The target is a flavodoxin-like domain-containing protein from Turicibacter. Its site is a largely hydrophobic surface, formed by a tyrosine- and isoleucine-bearing loop and a leucine-rich helix, with charged residues at the rim.

The target sequence is: MSSTIVIYSSKHGTTELYANWIAKELKADLKEISEVKSYELIYYDTVIFGAPLYIGKLHQYNQMLNTMMLYPPKFFLIFAVGLKDPSEEYIQIIKKQNNIEDDEVFYFPGKLDYQHLTLLDKFLMRGLKAQIKKHQSLTDEEQRILNSFNHLVDETNRQFILPLIHYVQKNALL

The starting design is a 66-residue minibinder: GLSKKEMKTVKRIRKAVNDGDNDKLYDLMTNKRVRAILAQYLIEAAEDGGSEEAKELTVKLAKAIF

Predicted structure:
Amino acid sequence: MSSTIVIYSSKHGTTELYANWIAKELKADLKEISEVKSYELIYYDTVIFGAPLYIGKLHQYNQMLNTMMLYPPKFFLIFAVGLKDPSEEYIQIIKKQNNIEDDEVFYFPGKLDYQHLTLLDKFLMRGLKAQIKKHQSLTDEEQRILNSFNHLVDETNRQFILPLIHYVQKNALL
Amino acid sequence: GLSKKEMKTVKRIRKAVNDGDNDKLYDLMTNKRVRAILAQYLIEAAEDGGSEEAKELTVKLAKAIF
């Protein structure tokens, strides 16, 4: 039994892929958030929560906080998955928008998550794509979003997990 | 075409986006009927050759969502 668990929000997407890579590297237990019982968290010193961003919000973050309330871990780490380029500035924006003060946040770029498609139905995505395509002066970020609608962008890379892995190995496991 | 009530929904979305109010935008956008109204607005605006209001909303929404 590992002292570390990776809990992910959203099935069948980039968040689950990163969660699997992290759990393999750390030899951690792995569960989707809907399968986690609060009492199970008594067994873990380290909880790593992964979620896709939707309108700046970490999906199911409040559910994760509620699940941990009775048995808070010694270390709680968060990774966010989205379509924007990684930067420390963006991580601070994520923290602010989710009211995260002291917990460590990591960010992994990926592709359009299956959960994003569920929340943002295909009809609305078609409308957004049509409007973006009609206008010329797109920023690099806007162009990346448009390319994601066309399945031209997948920035998913196992190497993005390494800062999180090193943080856990250095600070949480010993 | 959109009804007067449906256009009020579009205006609420635009206000939330313009204000940077991600909490309100999230609440609005998790409603399936709200998303259908917005989609209809955007598609009709694009078919009419586009409007600056629809363009501005689309760009800001894309930035907020992703």

Initially, binder helix 2 lies against target Y54 and I55, helix 3 meets target F123 and L124, and helix 4 crosses target L128. Each step makes one or more swaps in the parent, the best design so far. All structures and effects on binding are computed estimates that no experiment has tested.

After N22L, binding to the target is predicted to be reduced. Binder N22, in helix 2, rests against target I55 and hydrogen-bonds to target Q97. Leucine cannot make that bond, which may matter in this parent, but the variant has no reliably modelled position in which to check. The starting design remains the parent.

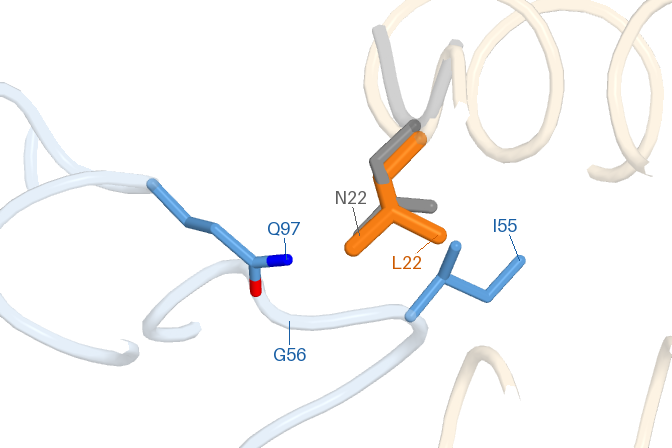
N22L laid onto the parent's pose, with the old side chain in gray, the new one in orange and target I55, G56 and Q97 in blue. Here and below, any dashes link polar atoms that lie close in one sampled model; the text goes by what most predictions agree on, which may be fewer bonds.

G49Y leaves the computed affinity diminished versus the parent. Binder G49 sits in a loop and only grazes target K134. A bulky tyrosine may disturb a turn that relies on glycine's flexibility, although the variant's placement is too uncertain to show this. The swap is dropped.

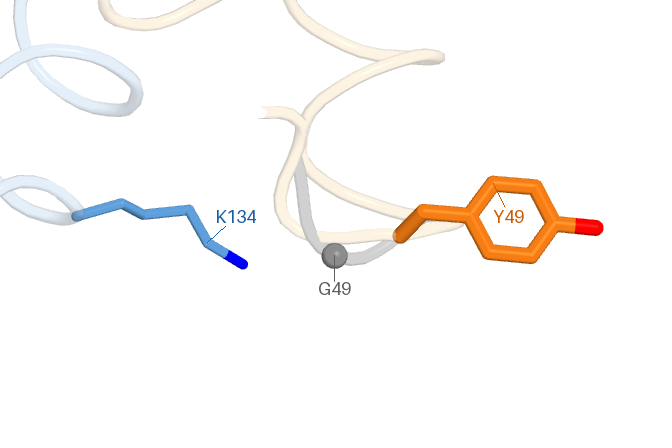
G49Y laid onto the parent's pose, near target K134.

With L25V on the binder, predicted affinity decreases relative to the parent. Binder L25, in helix 2, leans on target I55, and the shorter, β-branched valine may fail to reach it or may suit the helix less well. No dependable pose emerges, and leucine stays.

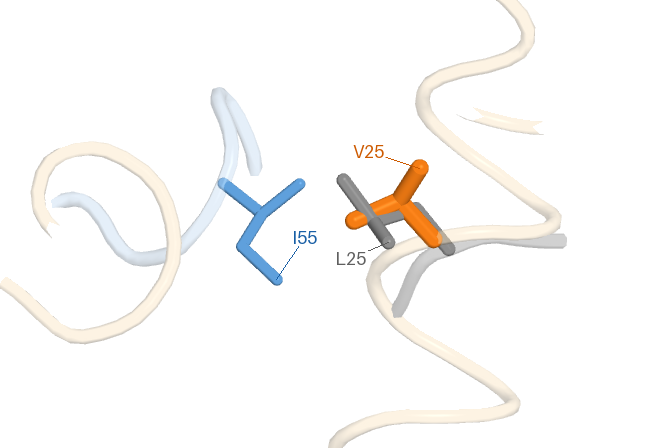
L25V laid onto the parent's pose, beside target I55.

The K63R variant shows essentially unchanged binding in the model. In helix 4, a backbone hydrogen bond with target K84 gives way to a salt bridge between the arginine and target E141. Elsewhere, binder S51 gains a backbone hydrogen bond with target H135, while binder A46 loses its own with target K134. These exchanges appear to cancel, and the swap is not adopted.

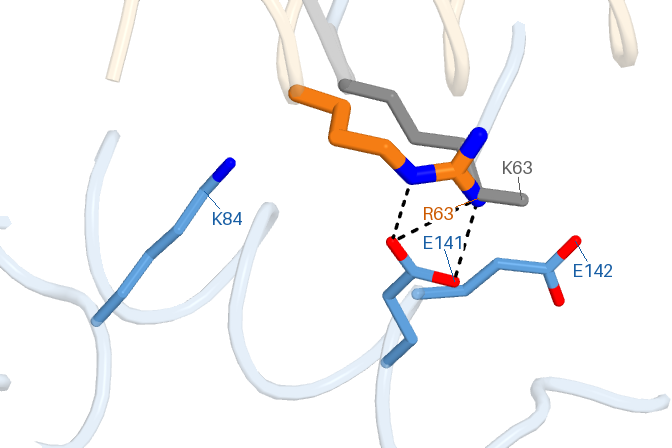
K63R with target K84, E141 and E142.

After A46E, the binder is expected to hold the target far more tightly than the parent does. The backbone hydrogen bond between this helix 3 position and target K134 disappears, the glutamate lies against target F123, and the whole binder shifts. Binder T30 now meets target Y54, and binder R35 hydrogen-bonds to target Y54 and T118, while binder L38, A39 and L42 leave target L124, F123 and G127, respectively. Since the glutamate forms no salt bridge, the benefit probably comes from this reseating more than from charge pairing. The variant becomes the parent.

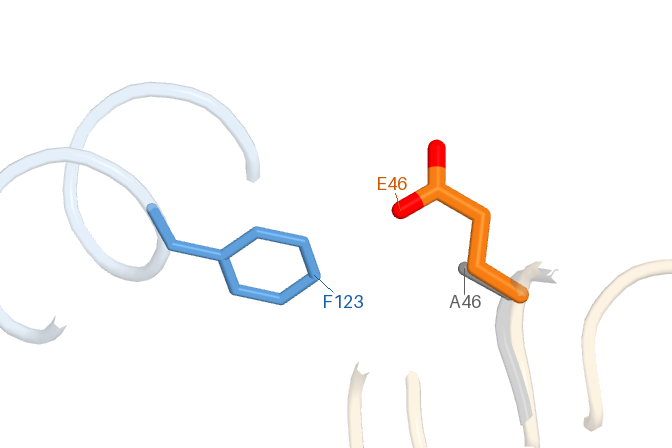
A46E beside target F123, with the old binder laid onto the new pose.

Predicted binding after M29L/L42F is greatly reduced. Binder position 29, in helix 2, touches target I55 with either side chain. In helix 3, binder L42 contacts only target F123, whereas phenylalanine also reaches target L120 and L124, and binder I43 joins it on target F123. The broader contact does not explain the loss, and neither swap can be blamed alone. Both are discarded.

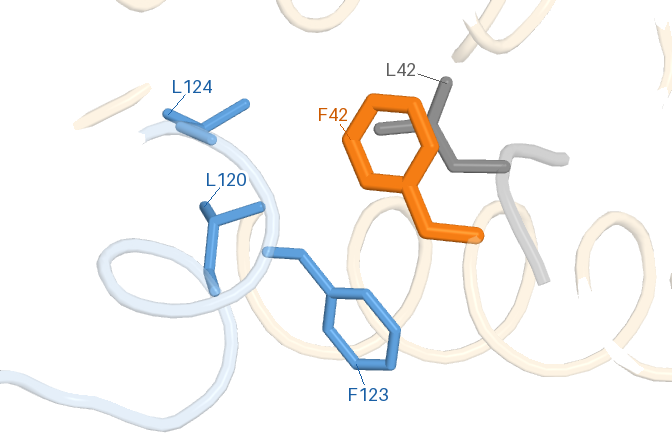
L42F among target L120, F123 and L124.

K63R, now made on the A46E parent, improves the computed affinity. Arginine keeps the lysine's contact with target L128 and trades the backbone hydrogen bond with target K84 for a salt bridge to target E142. Binder Y26 gains a hydrogen bond to target H59 and binder M29 meets target Y54, though binder I65 loses its backbone pairing with target I55 and binder F66 leaves target L83. The swap was neutral earlier, so the shifted pose plausibly presents arginine better to the acidic rim. The parent is now A46E/K63R.

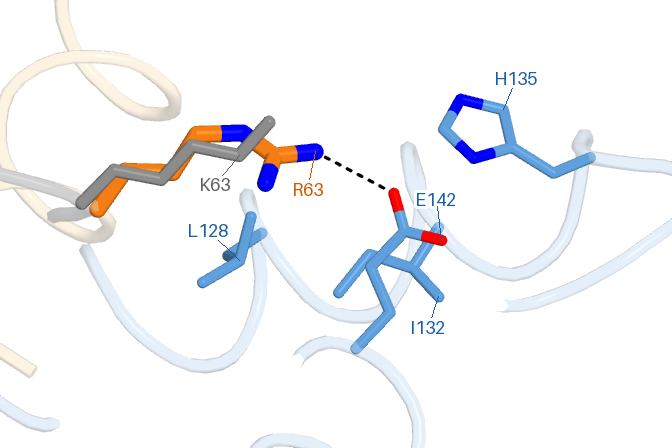
K63R with target L128, I132, H135 and E142.

With A64S on the binder, modelled affinity falls below the parent's. Alanine and serine alike only brush target I55, so the contacts offer no explanation. Serine's lower helix propensity may loosen the end of helix 4. Alanine is kept.

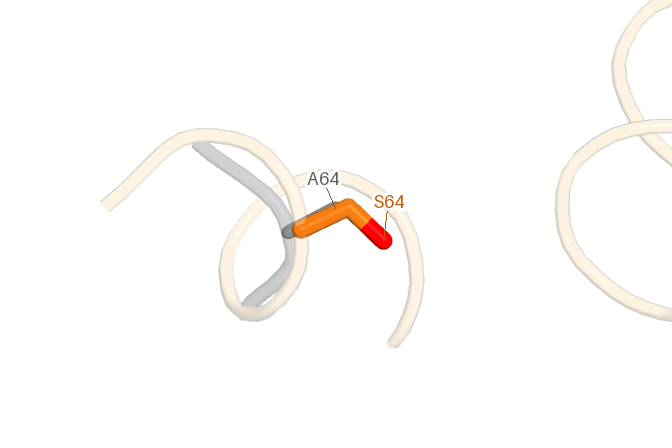
A64S, with no target residue close enough to be drawn.

The V59L variant shows much poorer predicted binding. Binder V59, in helix 4, fits against target L128 and Q131, of which leucine retains only L128. Hydrogen bonds from binder N22 to the backbone of target I55 and from binder Y26 to target H59 also vanish, as does the contact of binder T58 with target F123. Such scattered losses suggest that the longer side chain disturbs how the binder sits. The parent is unchanged.

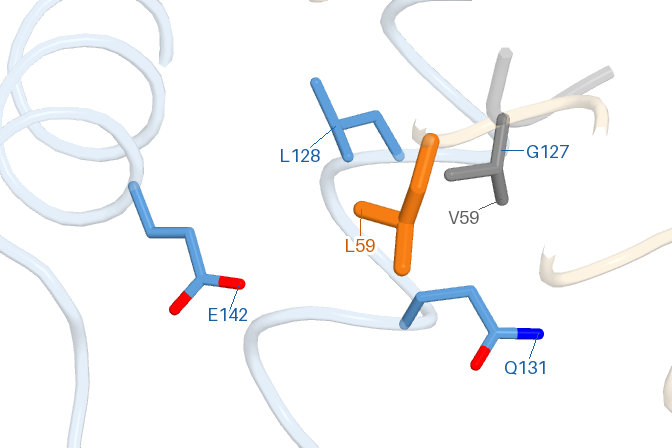
V59L with target G127, L128, Q131 and E142.

After L42V, the binder is expected to grip the target far more loosely than the parent does. Valine still touches target F123, but binder T58 loses that ring and binder Y26 loses its bond to target H59. Leucine's extra reach may help set the spacing between helix 3 and the target, and it is retained.

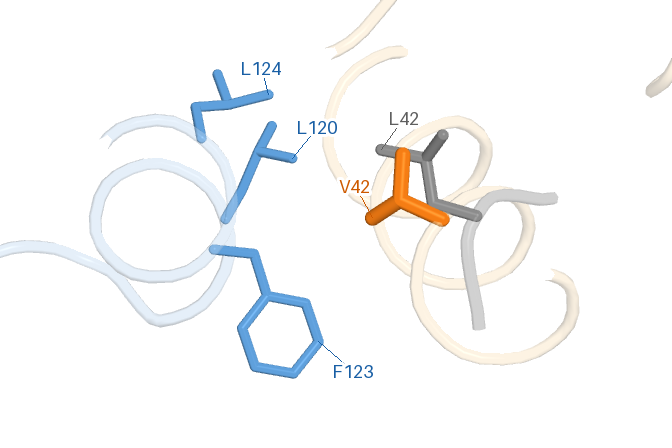
L42V with target L120, F123 and L124.

Binding after M29D/V59L is computed to drop sharply. Binder M29 lies across target Y54 and I55; aspartate hydrogen-bonds to the former and still touches the latter, placing a charge against a nonpolar surface. Binder L59 keeps only target Q131, binder R63 leaves target L128, and binder Y26 loses its bond to target H59. Because V59L alone is already very damaging, the aspartate's share is unknown. Neither swap is kept.

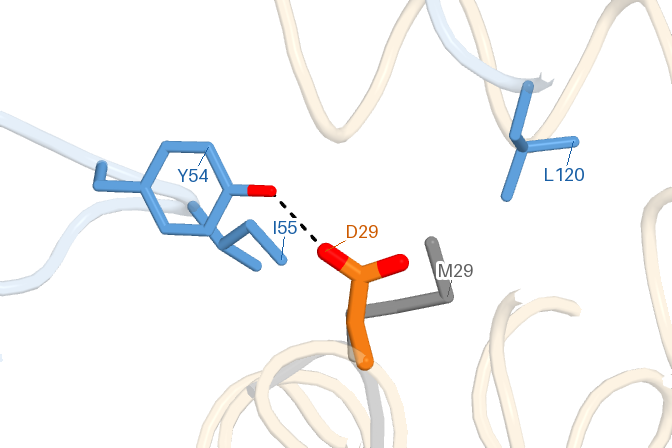
M29D with target Y54, I55 and L120.

Y26F roughly retains the parent's predicted affinity. Without its hydroxyl, this helix 2 residue cannot bond to target H59, but the ring stays on target Y54 and K57 and adds I55. Binder I65 regains its backbone pairing with target I55, while binder N22 loses its bond to that backbone and binder M29 leaves target Y54. The ring thus seems to matter more than the hydroxyl. With no clear gain, tyrosine stays.

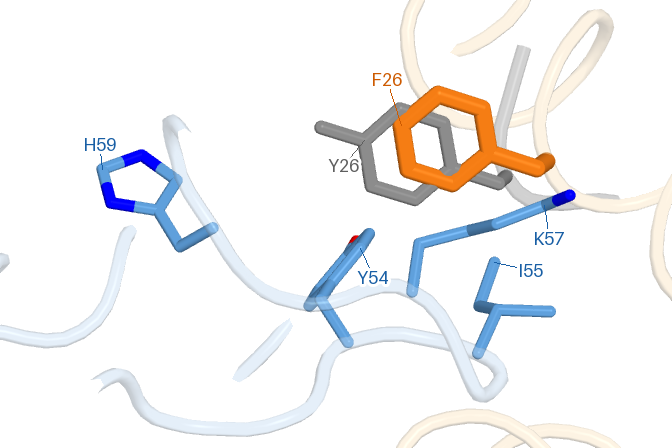
Y26F with target Y54, I55, K57 and H59.

With L38S/F66M on the binder, computed affinity decreases relative to the parent. In helix 3, serine gives up nearly all of the leucine's contact with target L120. At the binder's C terminus, F66 sits against target L112, D121 and M125, whereas methionine keeps M125 and turns to target L83, I145 and F149. Binder M29 also leaves target Y54. Either the lost nonpolar cover or the lost ring could be responsible, and the pair is rejected.

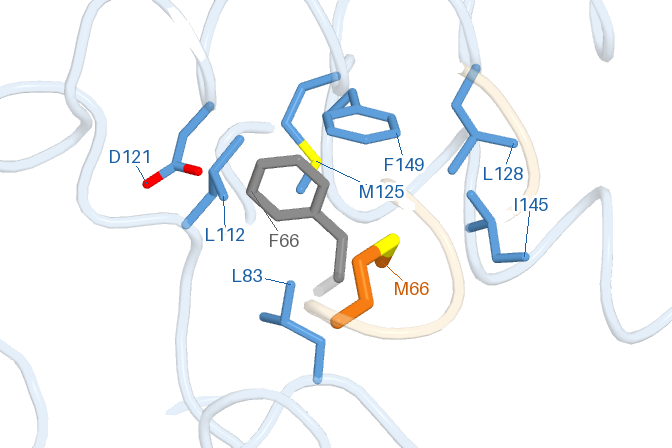
F66M with target L83, L112, D121, M125, L128, I145 and F149.

The V59S variant shows far weaker binding in the model. Serine exchanges the valine's packing against target L128 and Q131 for a hydrogen bond to target E142. The binder shifts, its F66 moving from target D121 to L83 and its T58 coming off target F123. Together with V59L, this suggests that the position needs a side chain both compact and nonpolar. Valine remains.

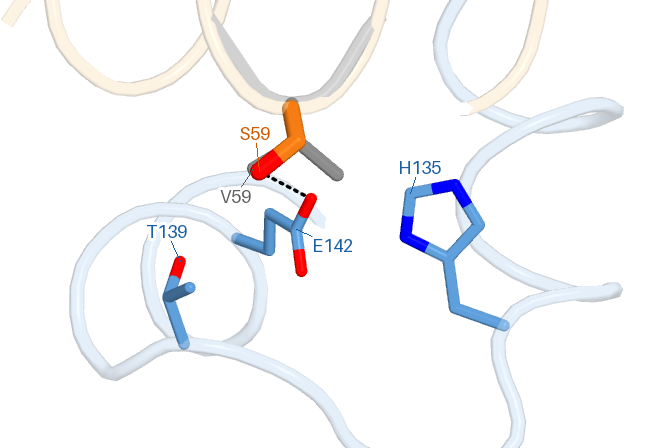
V59S with target H135, T139 and E142, the old binder laid onto the new pose.

After N22L/A39Y, the binder is predicted to hold on more tightly than the parent does. Binder L22 forgoes the asparagine's hydrogen bonds to target Q97 and the I55 backbone, and simply rests against both residues. In helix 3, where binder A39 reaches only target L120, tyrosine spreads over target L119, L120 and F123. Binder R63 adds a salt bridge to target E141 and a backbone hydrogen bond with target K84. Binder Y26 trades its bond to target H59 for contact with target I55, and binder M29 leaves target Y54. The tyrosine's wider cover is an attractive explanation, but the unfavorable single swap N22L was made on a different parent, so the credit cannot be divided. Both swaps enter the parent.

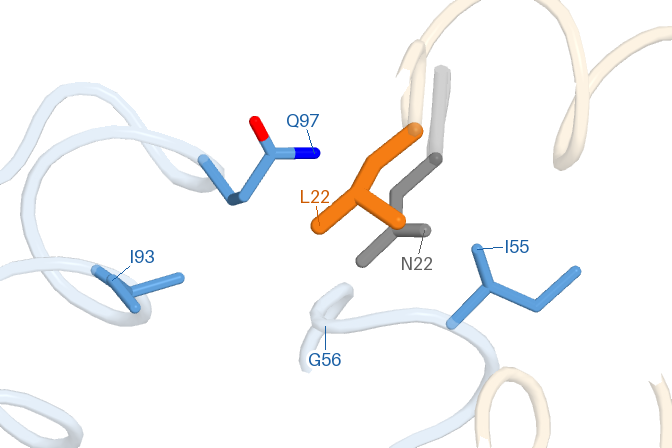
N22L with target I55, G56, I93 and Q97.

Modelled binding after T58I/L61A is severely reduced. In helix 4, binder T58 contacts target F123 and L124, and binder L61 also covers target L124. Isoleucine may crowd this patch, or alanine may leave a hollow, but the variant cannot be placed with any certainty and the swaps are not separated. The parent stands.

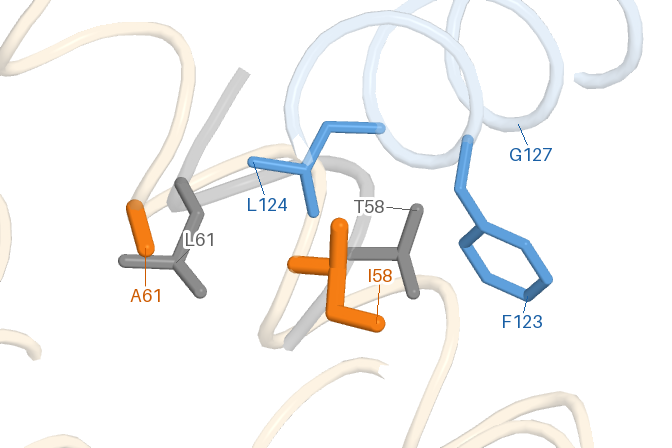
T58I/L61A laid onto the parent's pose, with target F123, L124 and G127.

Y39L leaves the predicted affinity greatly diminished versus the parent. Leucine touches the same target residues as tyrosine, L119, L120 and F123. Binder T58 slides from target F123 to G127, and binder E46 gains a salt bridge to target R126. Hydrophobic contact alone is apparently insufficient at position 39, where the broad, flat tyrosine may fit more closely. Tyrosine is kept.

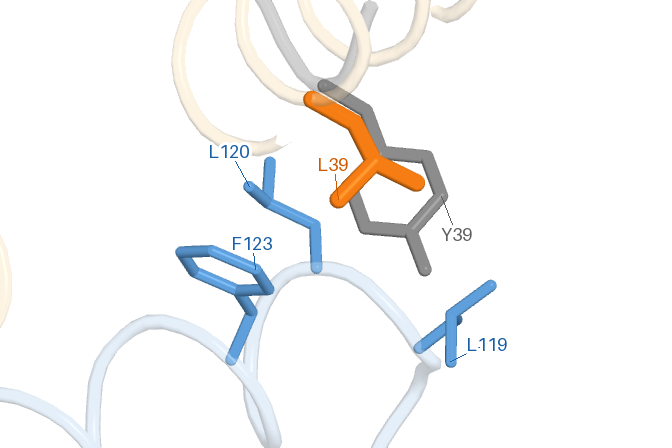
Y39L with target L119, L120 and F123.

The Y39F/E46H variant shows much poorer computed binding. Binder Y39 and E46 both rest on target F123 in the parent, whereas the variant finds no trustworthy arrangement. Removing the glutamate may undo the earlier reseating, though the missing tyrosine hydroxyl could also contribute. Neither swap is carried forward.

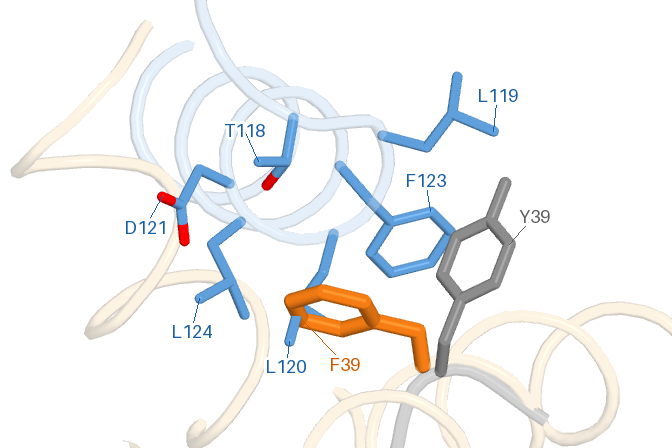
Y39F laid onto the parent's pose, with target T118, L119, L120, D121, F123 and L124.

After A62P, the binder is expected to hold the target far more loosely than the parent does. Binder A62 is tucked against target L124 and L128. Proline lacks the amide hydrogen that a helix needs and probably distorts helix 4, although the modelled complex is too uncertain to confirm it. The swap is rejected.

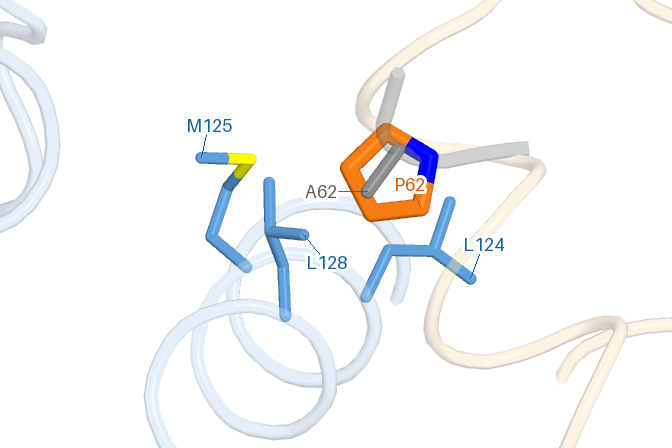
A62P laid onto the parent's pose, with target L124, M125 and L128.

The best design overall is N22L/A39Y/A46E/K63R, which has a confidently modelled interface and is predicted to bind far better than the starting design.

Its sequence is: GLSKKEMKTVKRIRKAVNDGDLDKLYDLMTNKRVRAILYQYLIEAEEDGGSEEAKELTVKLARAIF

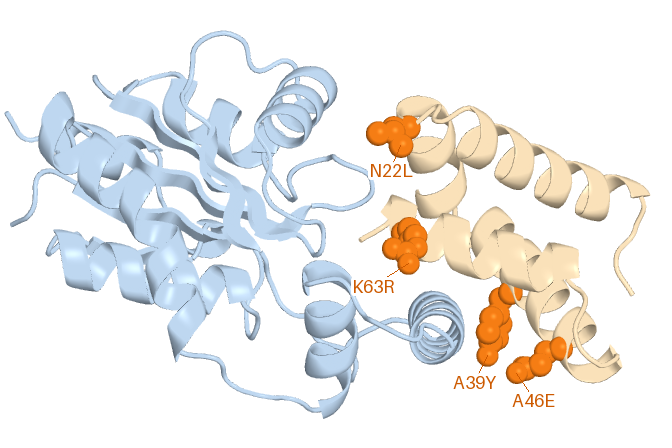
The final complex, with the target in pale blue, the binder in pale orange and the side chains that differ from the start as orange spheres.

The predictions favor a binder that covers the target's hydrophobic helix with closely fitted side chains. Around target L119, L120 and F123, this means tyrosine at binder position 39, leucine at 42 and glutamate at 46, the last apparently for the pose it brings. Along target L124 and L128, it means a compact valine at 59 and alanine at 62, with the binder's T58 and L61 pair left intact. Target Y54 and I55 are best met by leucine at binder position 25 and an aromatic ring at 26, while leucine at 22 is favored only as tested alongside Y39. At the edges, binder R63 pairs with target E141 and E142, and the best design keeps binder R35 on target D121 and binder F66 near target L112 and M125.

The predictions disfavor shortening binder leucines 25 and 42 to valine, making position 59 larger or polar, replacing Y39 with leucine, putting tyrosine at the loop glycine 49, and introducing proline at 62 or serine at 64. An added hydrogen bond or salt bridge does not appear to compensate for a poorer fit on the hydrophobic surface.